The target is L-rhamnose mutarotase from the Terrabacteria group.

Target sequence: MTQRSAFVLRVRPECVDEYVEAHREVWPEMLEALKGAGIRNYTIFRAGSEMFGYFEADDLDAAERYLSQQEICTRWQDAMARLLEERVPDGGPPPLLEVFRLE

Starting antibody Fv, with heavy (HC) and light (LC) chains each numbered sequentially: VH: EVQLVQSGAEVKKPGESLKISCKGSGYDFTEGYIAWVRQMPGKGLEWMGMIRLSDSKTRYSPSFQGQVTISADKSITTAYLQWSSLKASDTAMYYCARMLSIWQGRLDYWGQGTLVTVSS VL: DIVMTQTPLSSPVTLGQPASISCRSSQSVSFYLFSNDLSWLQQRPGQPPRLLIYKVLSRASGVPDRFSGSGAGTDFTLKISRVEAEDVGVYYCMQGVKTPYTFGGGTKVEIK

Predicted starting complex, target first:
């Protein structure tokens, strides 16, 4: 059974072009980690400085466990952290809830 | 090299005020946050709150909200923790620590600590 | 608040033998897909804490490779493959996902 997830991130306005450019040439090792986790249809859309991500896997918990064990993911996250808007109020991105899907 | 250097140990009486300091060097001090962490004698670590250095916005743990004030002076690369009226229960070691981004979510460099002793 | 529970409270270990420390969170420590903001700190006797492991498995600068982290979701482990005298101290896990940031109660590692 395919599971789905989505997120919203805000990029610092002055860093939007850099964020987009980084995603044109995602590091090969990072791409292999995502594929090894079973992630499919990972797509990021942009509206201004906001990024909307969507992805699928057969088992999202297993995918997260796999990715949390890959040092390349930490390196990628640290590289991206510089480009992201600091959050106020704190906490991570709010969870996005699925409200419709056409099968 | 990144360093956080704290002010020296303090011996105080209940009811007195106190302001302790944490001076950063070796990095752009306006990046990220300085957090304050309490360690009561023989106990573990407690996050008290933090200040974002770009705009001085503060966050407090609910346990410490209204009990202390966190502030900073960017011109001398220093963060502060202060009490308006100390209690004996404030006796503890107080650490400052750096968090570069909430997206990294870690305290990567720590000060040496400031021992505060409050007794009659 | 996210509660971090460490076991054991005390881990006496023969020099050169492994040690294993467990940390369990009351909630997920993930922001999104692959971000687990779980750190391990070492506090040697009389010293401030220092960052040992971040993002579950990454070693901080200068940390020897006998230290390793693992886990996901709510269950995390710090391992010391061969305990040395300098490893004596208290180890804390920390979540950095939601304020108030919280620490485990600590695990004292000592040589027996």
């Amino acid at each position: 059974m395919t599971q789905r997830s989505a997120f919203v991130l805000r990029v610092r306005p002055e860093c939007v072009d850099e964020y987009v450019e980084a995603h044109r040439e995602v590091w090969p090792e990072m791409l292999e980690a995502l594929k090894g986790a079973g992630i499919r249809n990972y797509t990021i859309f942009r509206a201004g400085s906001e990024m909307f991500g969507y992805f699928e896997a057969d088992d999202l918990d297993a995918a997260e466990r796999y990715l949390s064990q890959q040092e390349i993911c930490t390196r990628w996250q640290d590289a991206m952290a510089r480009l992201l808007e600091e959050r106020v109020p704190d906490g991570g991105p709010p969870p996005l809830l699925e409200v419709f899907r056409l099968e | 090299e990144v360093q956080l250097v704290q002010s020296g140990a303090e011996v105080k009486k209940p009811g007195e005020s106190l302001k302790i300091s944490c001076k950063g060097s070796g990095y752009d001090f306006t990046e990220g946050y300085i957090a304050w962490v309490r360690q009561m004698p023989g106990k573990g670590l407690e996050w008290m709150g933090m200040i974002r250095l770009s705009d001085s916005k503060t966050r407090y743990s609910p346990s410490f909200q209204g009990q202390v004030t966190i502030s900073a002076d960017k011109s001398i690369t220093t963060a502060y923790l202060q009490w308006s009226s100390l209690k004996a229960s404030d006796t503890a070691m107080y650490y400052c620590a750096r968090m570069l981004s909430i997206w990294q979510g870690r305290l990567d460099y720590w000060g040496q600590g400031t021992l505060v002793t409050v007794s009659s | 608040d996210i509660v971090m529970t460490q076991t054991p409270l005390s881990s006496p270990v023969t020099l050169g033998q492994p040690a294993s420390i467990s940390c369990r969170s009351s909630q997920s420590v993930s922001f999104y897909l692959f971000s687990n903001d779980l750190s391990w700190l070492q506090q040697r006797p009389g010293q401030p804490p220092r960052l040992l492991i971040y993002k579950v498995l990454s070693r901080a600068s200068g940390v020897p490779d006998r230290f390793s982290g693992s886990g996901a979701g709510t269950d995390f482990t710090l391992k010391i493959s061969r305990v040395e005298a300098e490893d004596v101290g208290v180890y804390y896990c920390m979540q950095g996902v939601k304020t108030p940031y919280t620490f485990g109660g600590g695990t004292k590692v000592e040589i027996k």

All structures and outcomes here are computed predictions, not laboratory measurements.

## Trial 1

LC L33F/S58Q alters a leucine lying against target I39, F55, E64 and L67, and a serine hydrogen-bonded to target T74. With these mutations, predicted affinity slips, and the start remains the running best. The variant cannot be placed reliably, leaving the cause open.

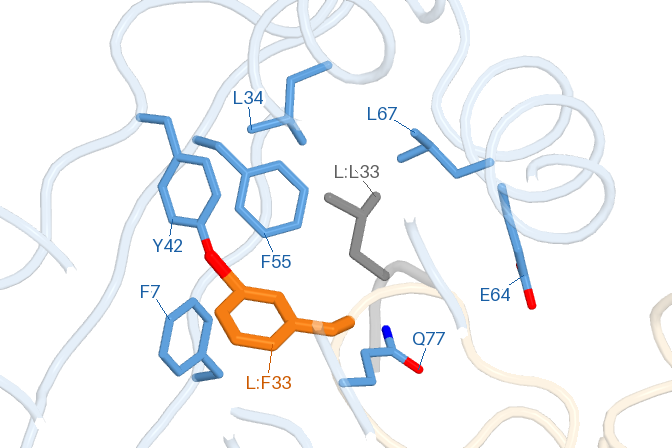
LC L33F, with the old side chain gray, the new one orange, and target residues, including F55, E64 and L67, blue. Dashes in these pictures mark polar contacts in a single prediction; a bond that most other predictions lack is treated as absent in the text.

## Trial 2

HC R59S/LC V97L changes residues that graze target V88–D90 and G91–G92, respectively. The computed verdict is an improved binder, which becomes the running best. HC S59 settles against target P89, and LC S35 gains a hydrogen bond to target Q77, although LC F31 and F34 lose some packing. The smaller serine may suit this target loop, but neither mutation is tested alone.

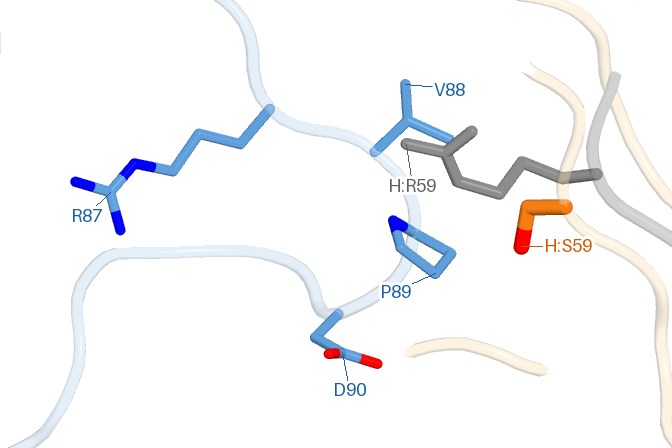
HC R59S beside target V88, P89 and D90.

## Trial 3

In HC E31D/LC S30D/LC S58T, the original glutamate has no stable partner, LC S30 hydrogen-bonds to target E64, and LC S58 skims target E71 and T74. The change badly hurts predicted binding and is dropped. No dependable pose emerges, though repulsion between LC D30 and target E64 is plausible.

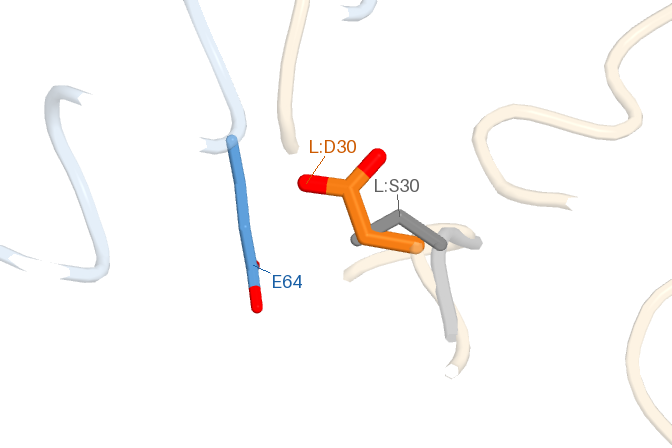
LC S30D, overlaid on the earlier pose, near target E64.

## Trial 4

HC L100G/LC S58D replaces a leucine brushing target E86 and the serine near target E71 and T74. The pair is expected to weaken binding greatly and is discarded. The binding geometry is uncertain; glycine might loosen CDR-H3, and aspartate might repel target E71.

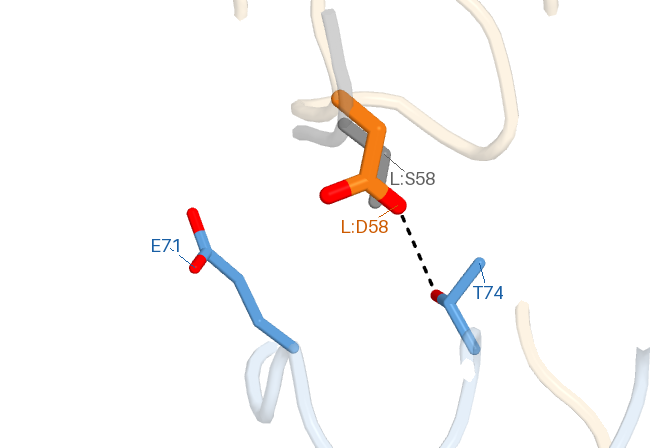
LC S58D with target E71 and T74.

## Trial 5

HC I102L/HC R106Y/LC Y32A changes an isoleucine against target R87, an arginine salt-bridged to target D78, and a tyrosine contacting target F7 and the L96 backbone. The combination is roughly binding-neutral in the prediction and is not kept. HC Y106 and LC A32 make no lasting contacts, and HC Q104 releases target D78. The HC L102 backbone, however, hydrogen-bonds to target E86 and R87, which, with new CDR-L3 bonds to that loop, may offset the losses.

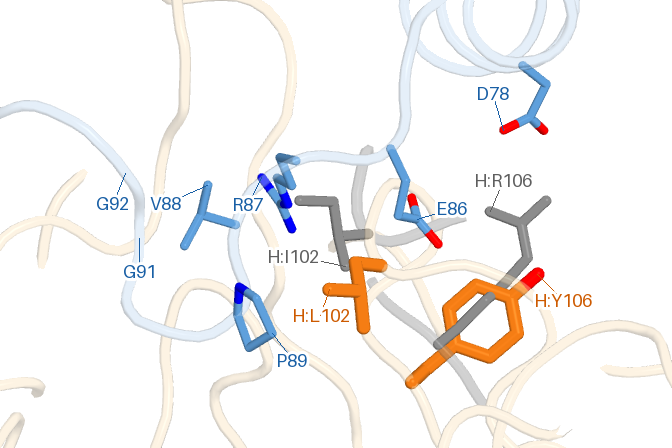
HC I102L/R106Y with target D78, E86, R87 and P89.

## Trial 6

HC Y33D/LC S35T replaces a tyrosine resting on target E86 and V88 and a serine hydrogen-bonded to target Q77. Modelled affinity falls steeply, so the running best stands. HC D33 disengages, and LC T35 touches target Q77 without hydrogen bonding. Trading an aromatic ring for a carboxylate near acidic E86 is a likely cost.

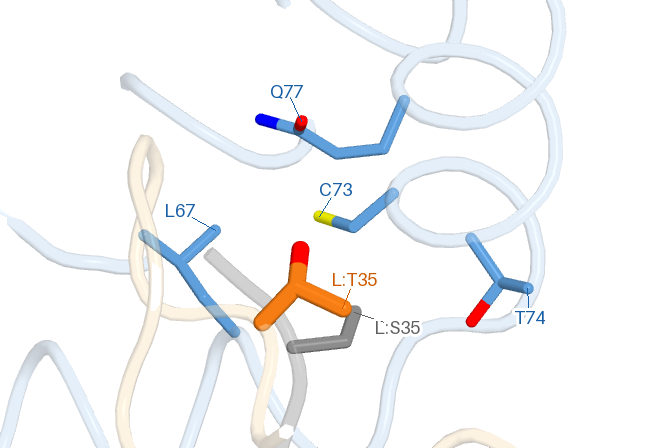
LC S35T with target C73, T74 and Q77.

## Trial 7

HC L100F/LC S58E revisits the leucine near target E86 and the serine near target E71 and T74. The prediction is an impaired binder, which is set aside. HC F100 only grazes target R82, while LC E58 meets target T74 but lies close to E71, suggesting charge repulsion.

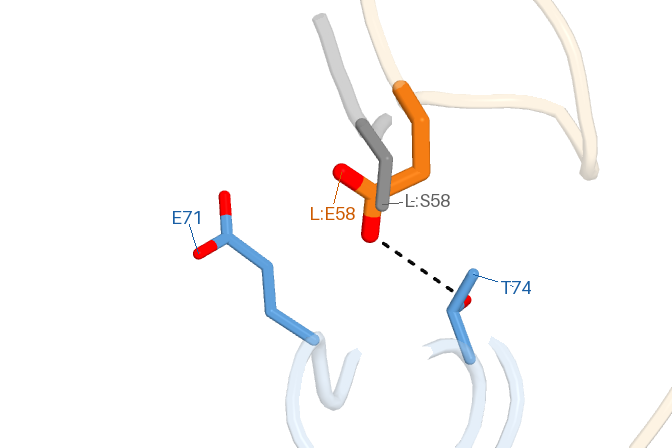
LC S58E with target E71 and T74.

## Trial 8

In HC W103R/LC L33Y/LC Y54F, the original tryptophan contacts target L9, A81, L84 and the E85 backbone; the leucine, target I39, Y42, F55 and L67; and the tyrosine, target T74. The change severely hurts computed binding and is rejected. Without a trustworthy pose, one can only infer that charge or extra bulk suits these largely nonpolar patches poorly.

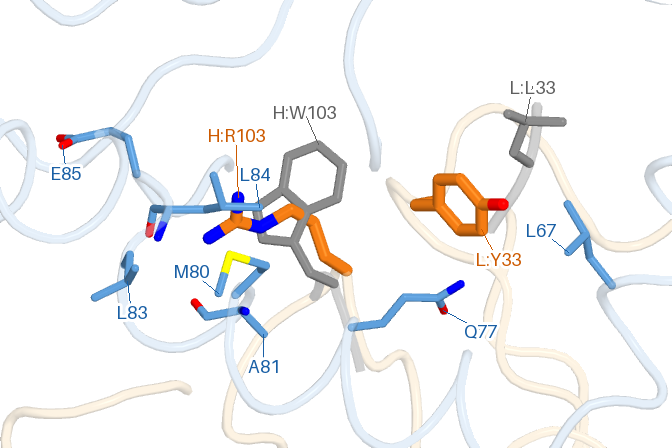
LC L33Y/HC W103R, overlaid on the earlier pose, with target L67, A81, L84 and E85.

## Trial 9

HC W103E/LC Y32F replaces the same tryptophan and the tyrosine that touches target F7 and bonds to the L96 backbone. The pair is expected to weaken binding and is not retained. HC E103 forms a salt bridge with target R87, and LC F32 contacts target F7 and F55. The ion pair probably cannot repay the lost hydrophobic packing.

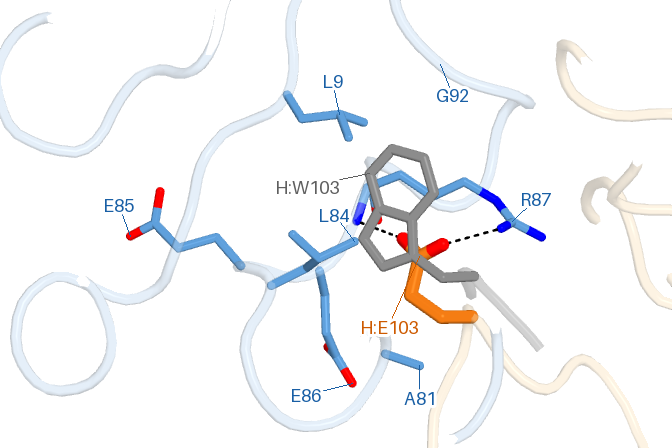
HC W103E with target L9, A81, L84 and R87.

## Trial 10

HC I102T/LC S35I exchanges the isoleucine against target R87 and the serine bonded to target Q77. This is a large gain for predicted binding and becomes the running best. HC T102 hydrogen-bonds to target R87 through both backbone and side chain and touches V88. LC I35 leans on target Q77, while LC F31 and F34 regain packing. Polar anchoring and a snugger CDR-L1 may both contribute.

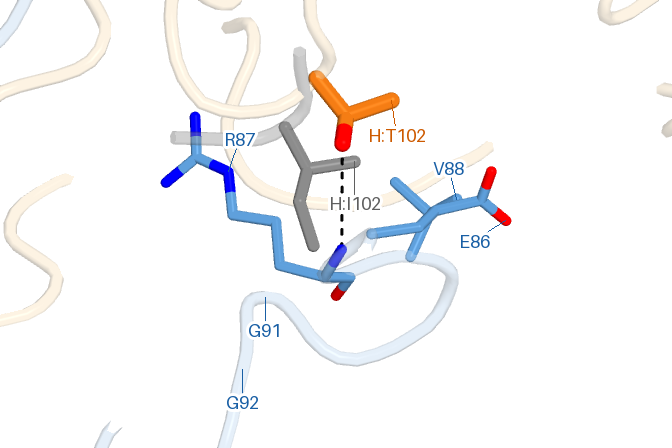
HC I102T with target E86, R87 and V88.

## Trial 11

HC G105L/R106K alters a glycine skimming target R87 and the arginine paired with target D78. Predicted affinity declines, and the running best is unchanged. HC L105 finds no partner, HC K106 sits near the like-charged target R87, and HC Q104 loses target D78. Although LC K55 now pairs with D78, this apparently does not compensate.

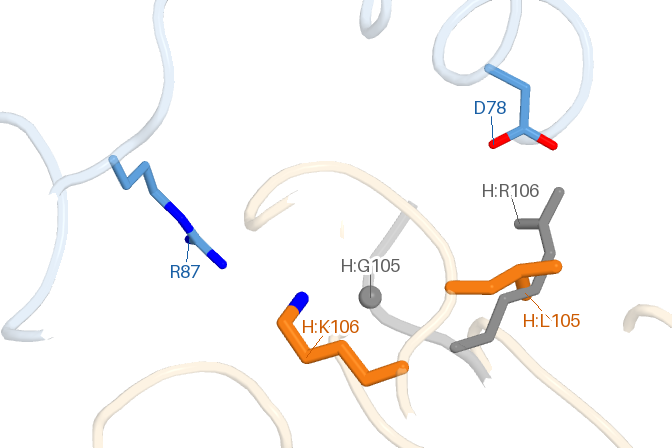
HC G105L/R106K with target D78 and R87.

## Trial 12

HC R106N/LC Y32F changes that arginine and the tyrosine now contacting target F7, P95 and the V8 backbone. The modelled result is a poorer binder, which is dropped. HC N106 makes no salt bridge, and LC F32 retains only target F7. Either loss could matter, though trial 5 suggests that gains elsewhere can offset both.

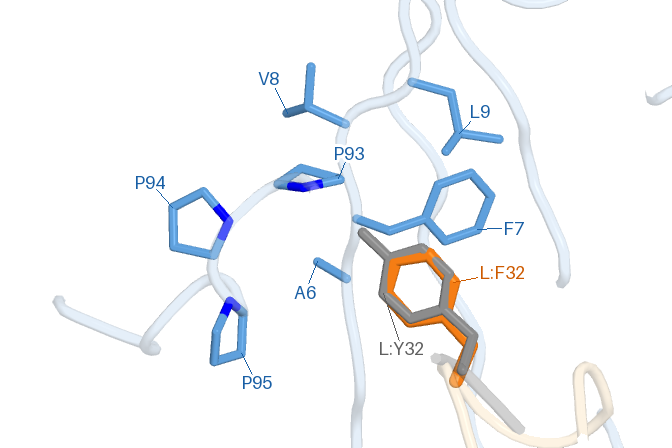
LC Y32F with target F7, V8 and P95.

## Trial 13

HC W103F/LC N36Y replaces the tryptophan spanning target L9, A81, L84, E85 and R87, and an asparagine hydrogen-bonded to target S68. The change sharply hurts predicted binding and is discarded. LC Y36 engages target E64 and S68, but HC F103 keeps only target L9 and L84, and HC T102 loses its bonds to target R87. A smaller ring lacking the indole NH may anchor CDR-H3 less well.

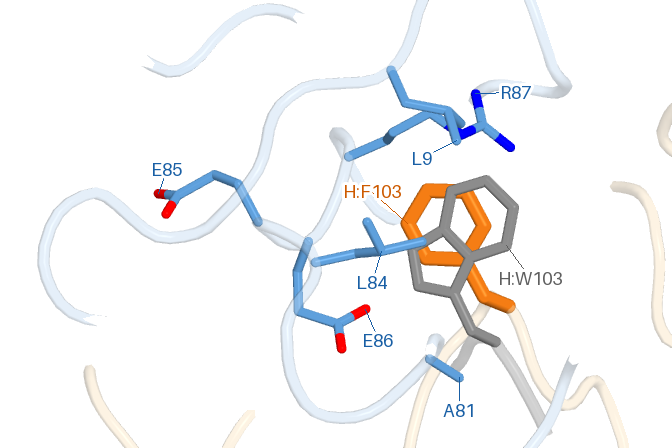
HC W103F with target L9, L84, E85 and R87.

## Trial 14

HC T102I/LC Y32F removes hydroxyls bonded to the backbones of target R87 and V8, respectively. It is expected to weaken binding substantially and is not kept. HC I102 merely rests on target E86, LC F32 touches target F7 and L9, and LC D37 loses its salt bridge to target R87. Together with trial 10, this suggests that threonine's hydrogen bonding matters, without isolating it.

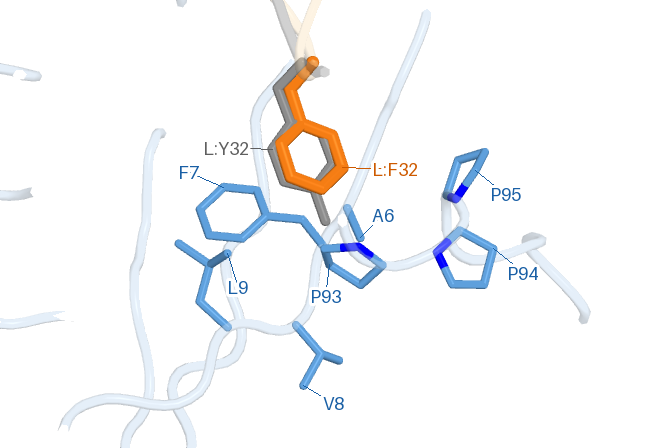
LC Y32F with target F7, V8 and L9.

## Trial 15

HC Y33R/LC N36G replaces residues hydrogen-bonded to target E86 and S68, respectively. It is a loss for computed binding, so the running best stays. HC R33 forms a salt bridge with target E86, but LC G36 disengages and LC F34 loses its backbone bond to target Q77. Complementary charge seems insufficient, and glycine may loosen CDR-L1.

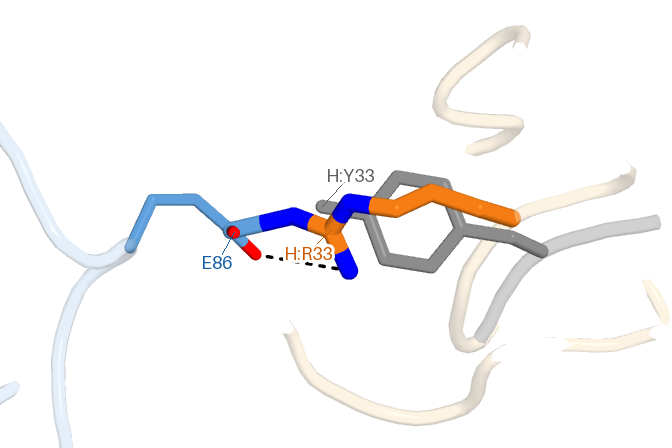
HC Y33R beside target E86.

## Trial 16

HC K57S/LC F31W/LC K55S changes a lysine paired with target E86, a phenylalanine against target L9 and G91–P93, and a lysine touching target T74 near R87. Predicted affinity climbs, and all three are kept. LC W31 adds contact with target F7 and a hydrogen bond to the P93 backbone, LC S55 retains target T74, and HC S57 has no stable partner. The larger ring and relief of repulsion from target R87 may outweigh the lost salt bridge.

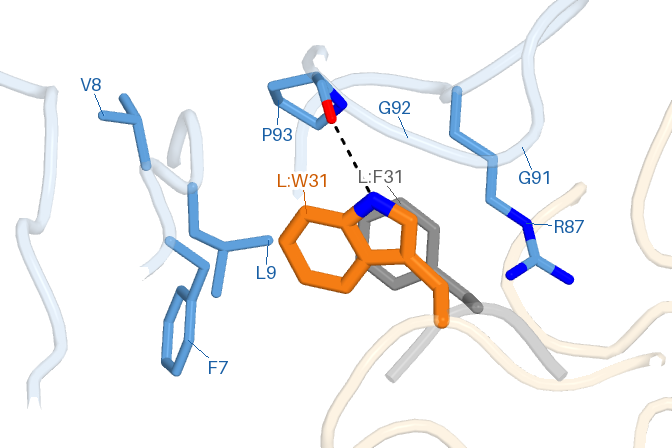
LC F31W with target F7, L9, G92 and P93.

## Overall best and target preferences

The overall best, from trial 16, carries HC K57S/R59S/I102T and LC F31W/S35I/K55S/V97L and is predicted to bind far better than the start.

Final sequence: VH: EVQLVQSGAEVKKPGESLKISCKGSGYDFTEGYIAWVRQMPGKGLEWMGMIRLSDSSTSYSPSFQGQVTISADKSITTAYLQWSSLKASDTAMYYCARMLSTWQGRLDYWGQGTLVTVSS VL: DIVMTQTPLSSPVTLGQPASISCRSSQSVSWYLFINDLSWLQQRPGQPPRLLIYSVLSRASGVPDRFSGSGAGTDFTLKISRVEAEDVGVYYCMQGLKTPYTFGGGTKVEIK

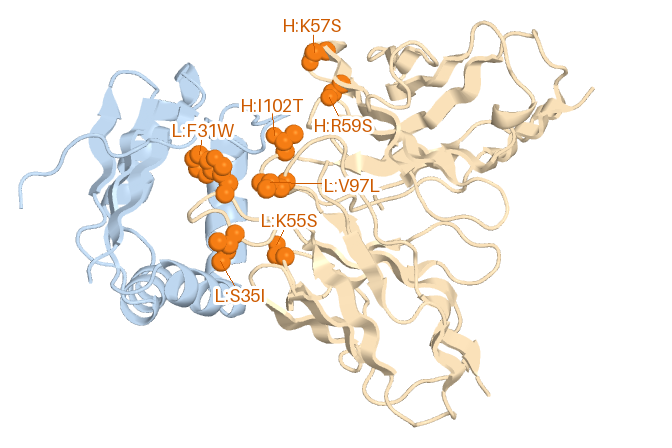
The final complex, with the target pale blue, the binder pale orange, and side chains differing from the start as orange spheres.

The predictions favor hydrophobic anchors surrounded by polar contacts, although every mutation was assessed alongside others. Tryptophan suits HC 103, against target L9, A81 and L84, and LC 31, against target F7, L9 and P93; each also bonds to the target backbone. LC Y32, L33 and F34 extend the packing, with isoleucine at LC 35 beside target Q77.

Around target E86 and R87, the favored residues are tyrosine at HC 33, threonine at HC 102, aspartate at LC 37 and a small neutral side chain at LC 55. HC Q104 and R106 hold target D78.

The predictions argue against replacing HC W103, enlarging LC L33, introducing glycine at HC 100 or LC 36, placing acids at LC 30, LC 58 or HC 33 near target glutamates, and giving up the target D78 contacts without compensation.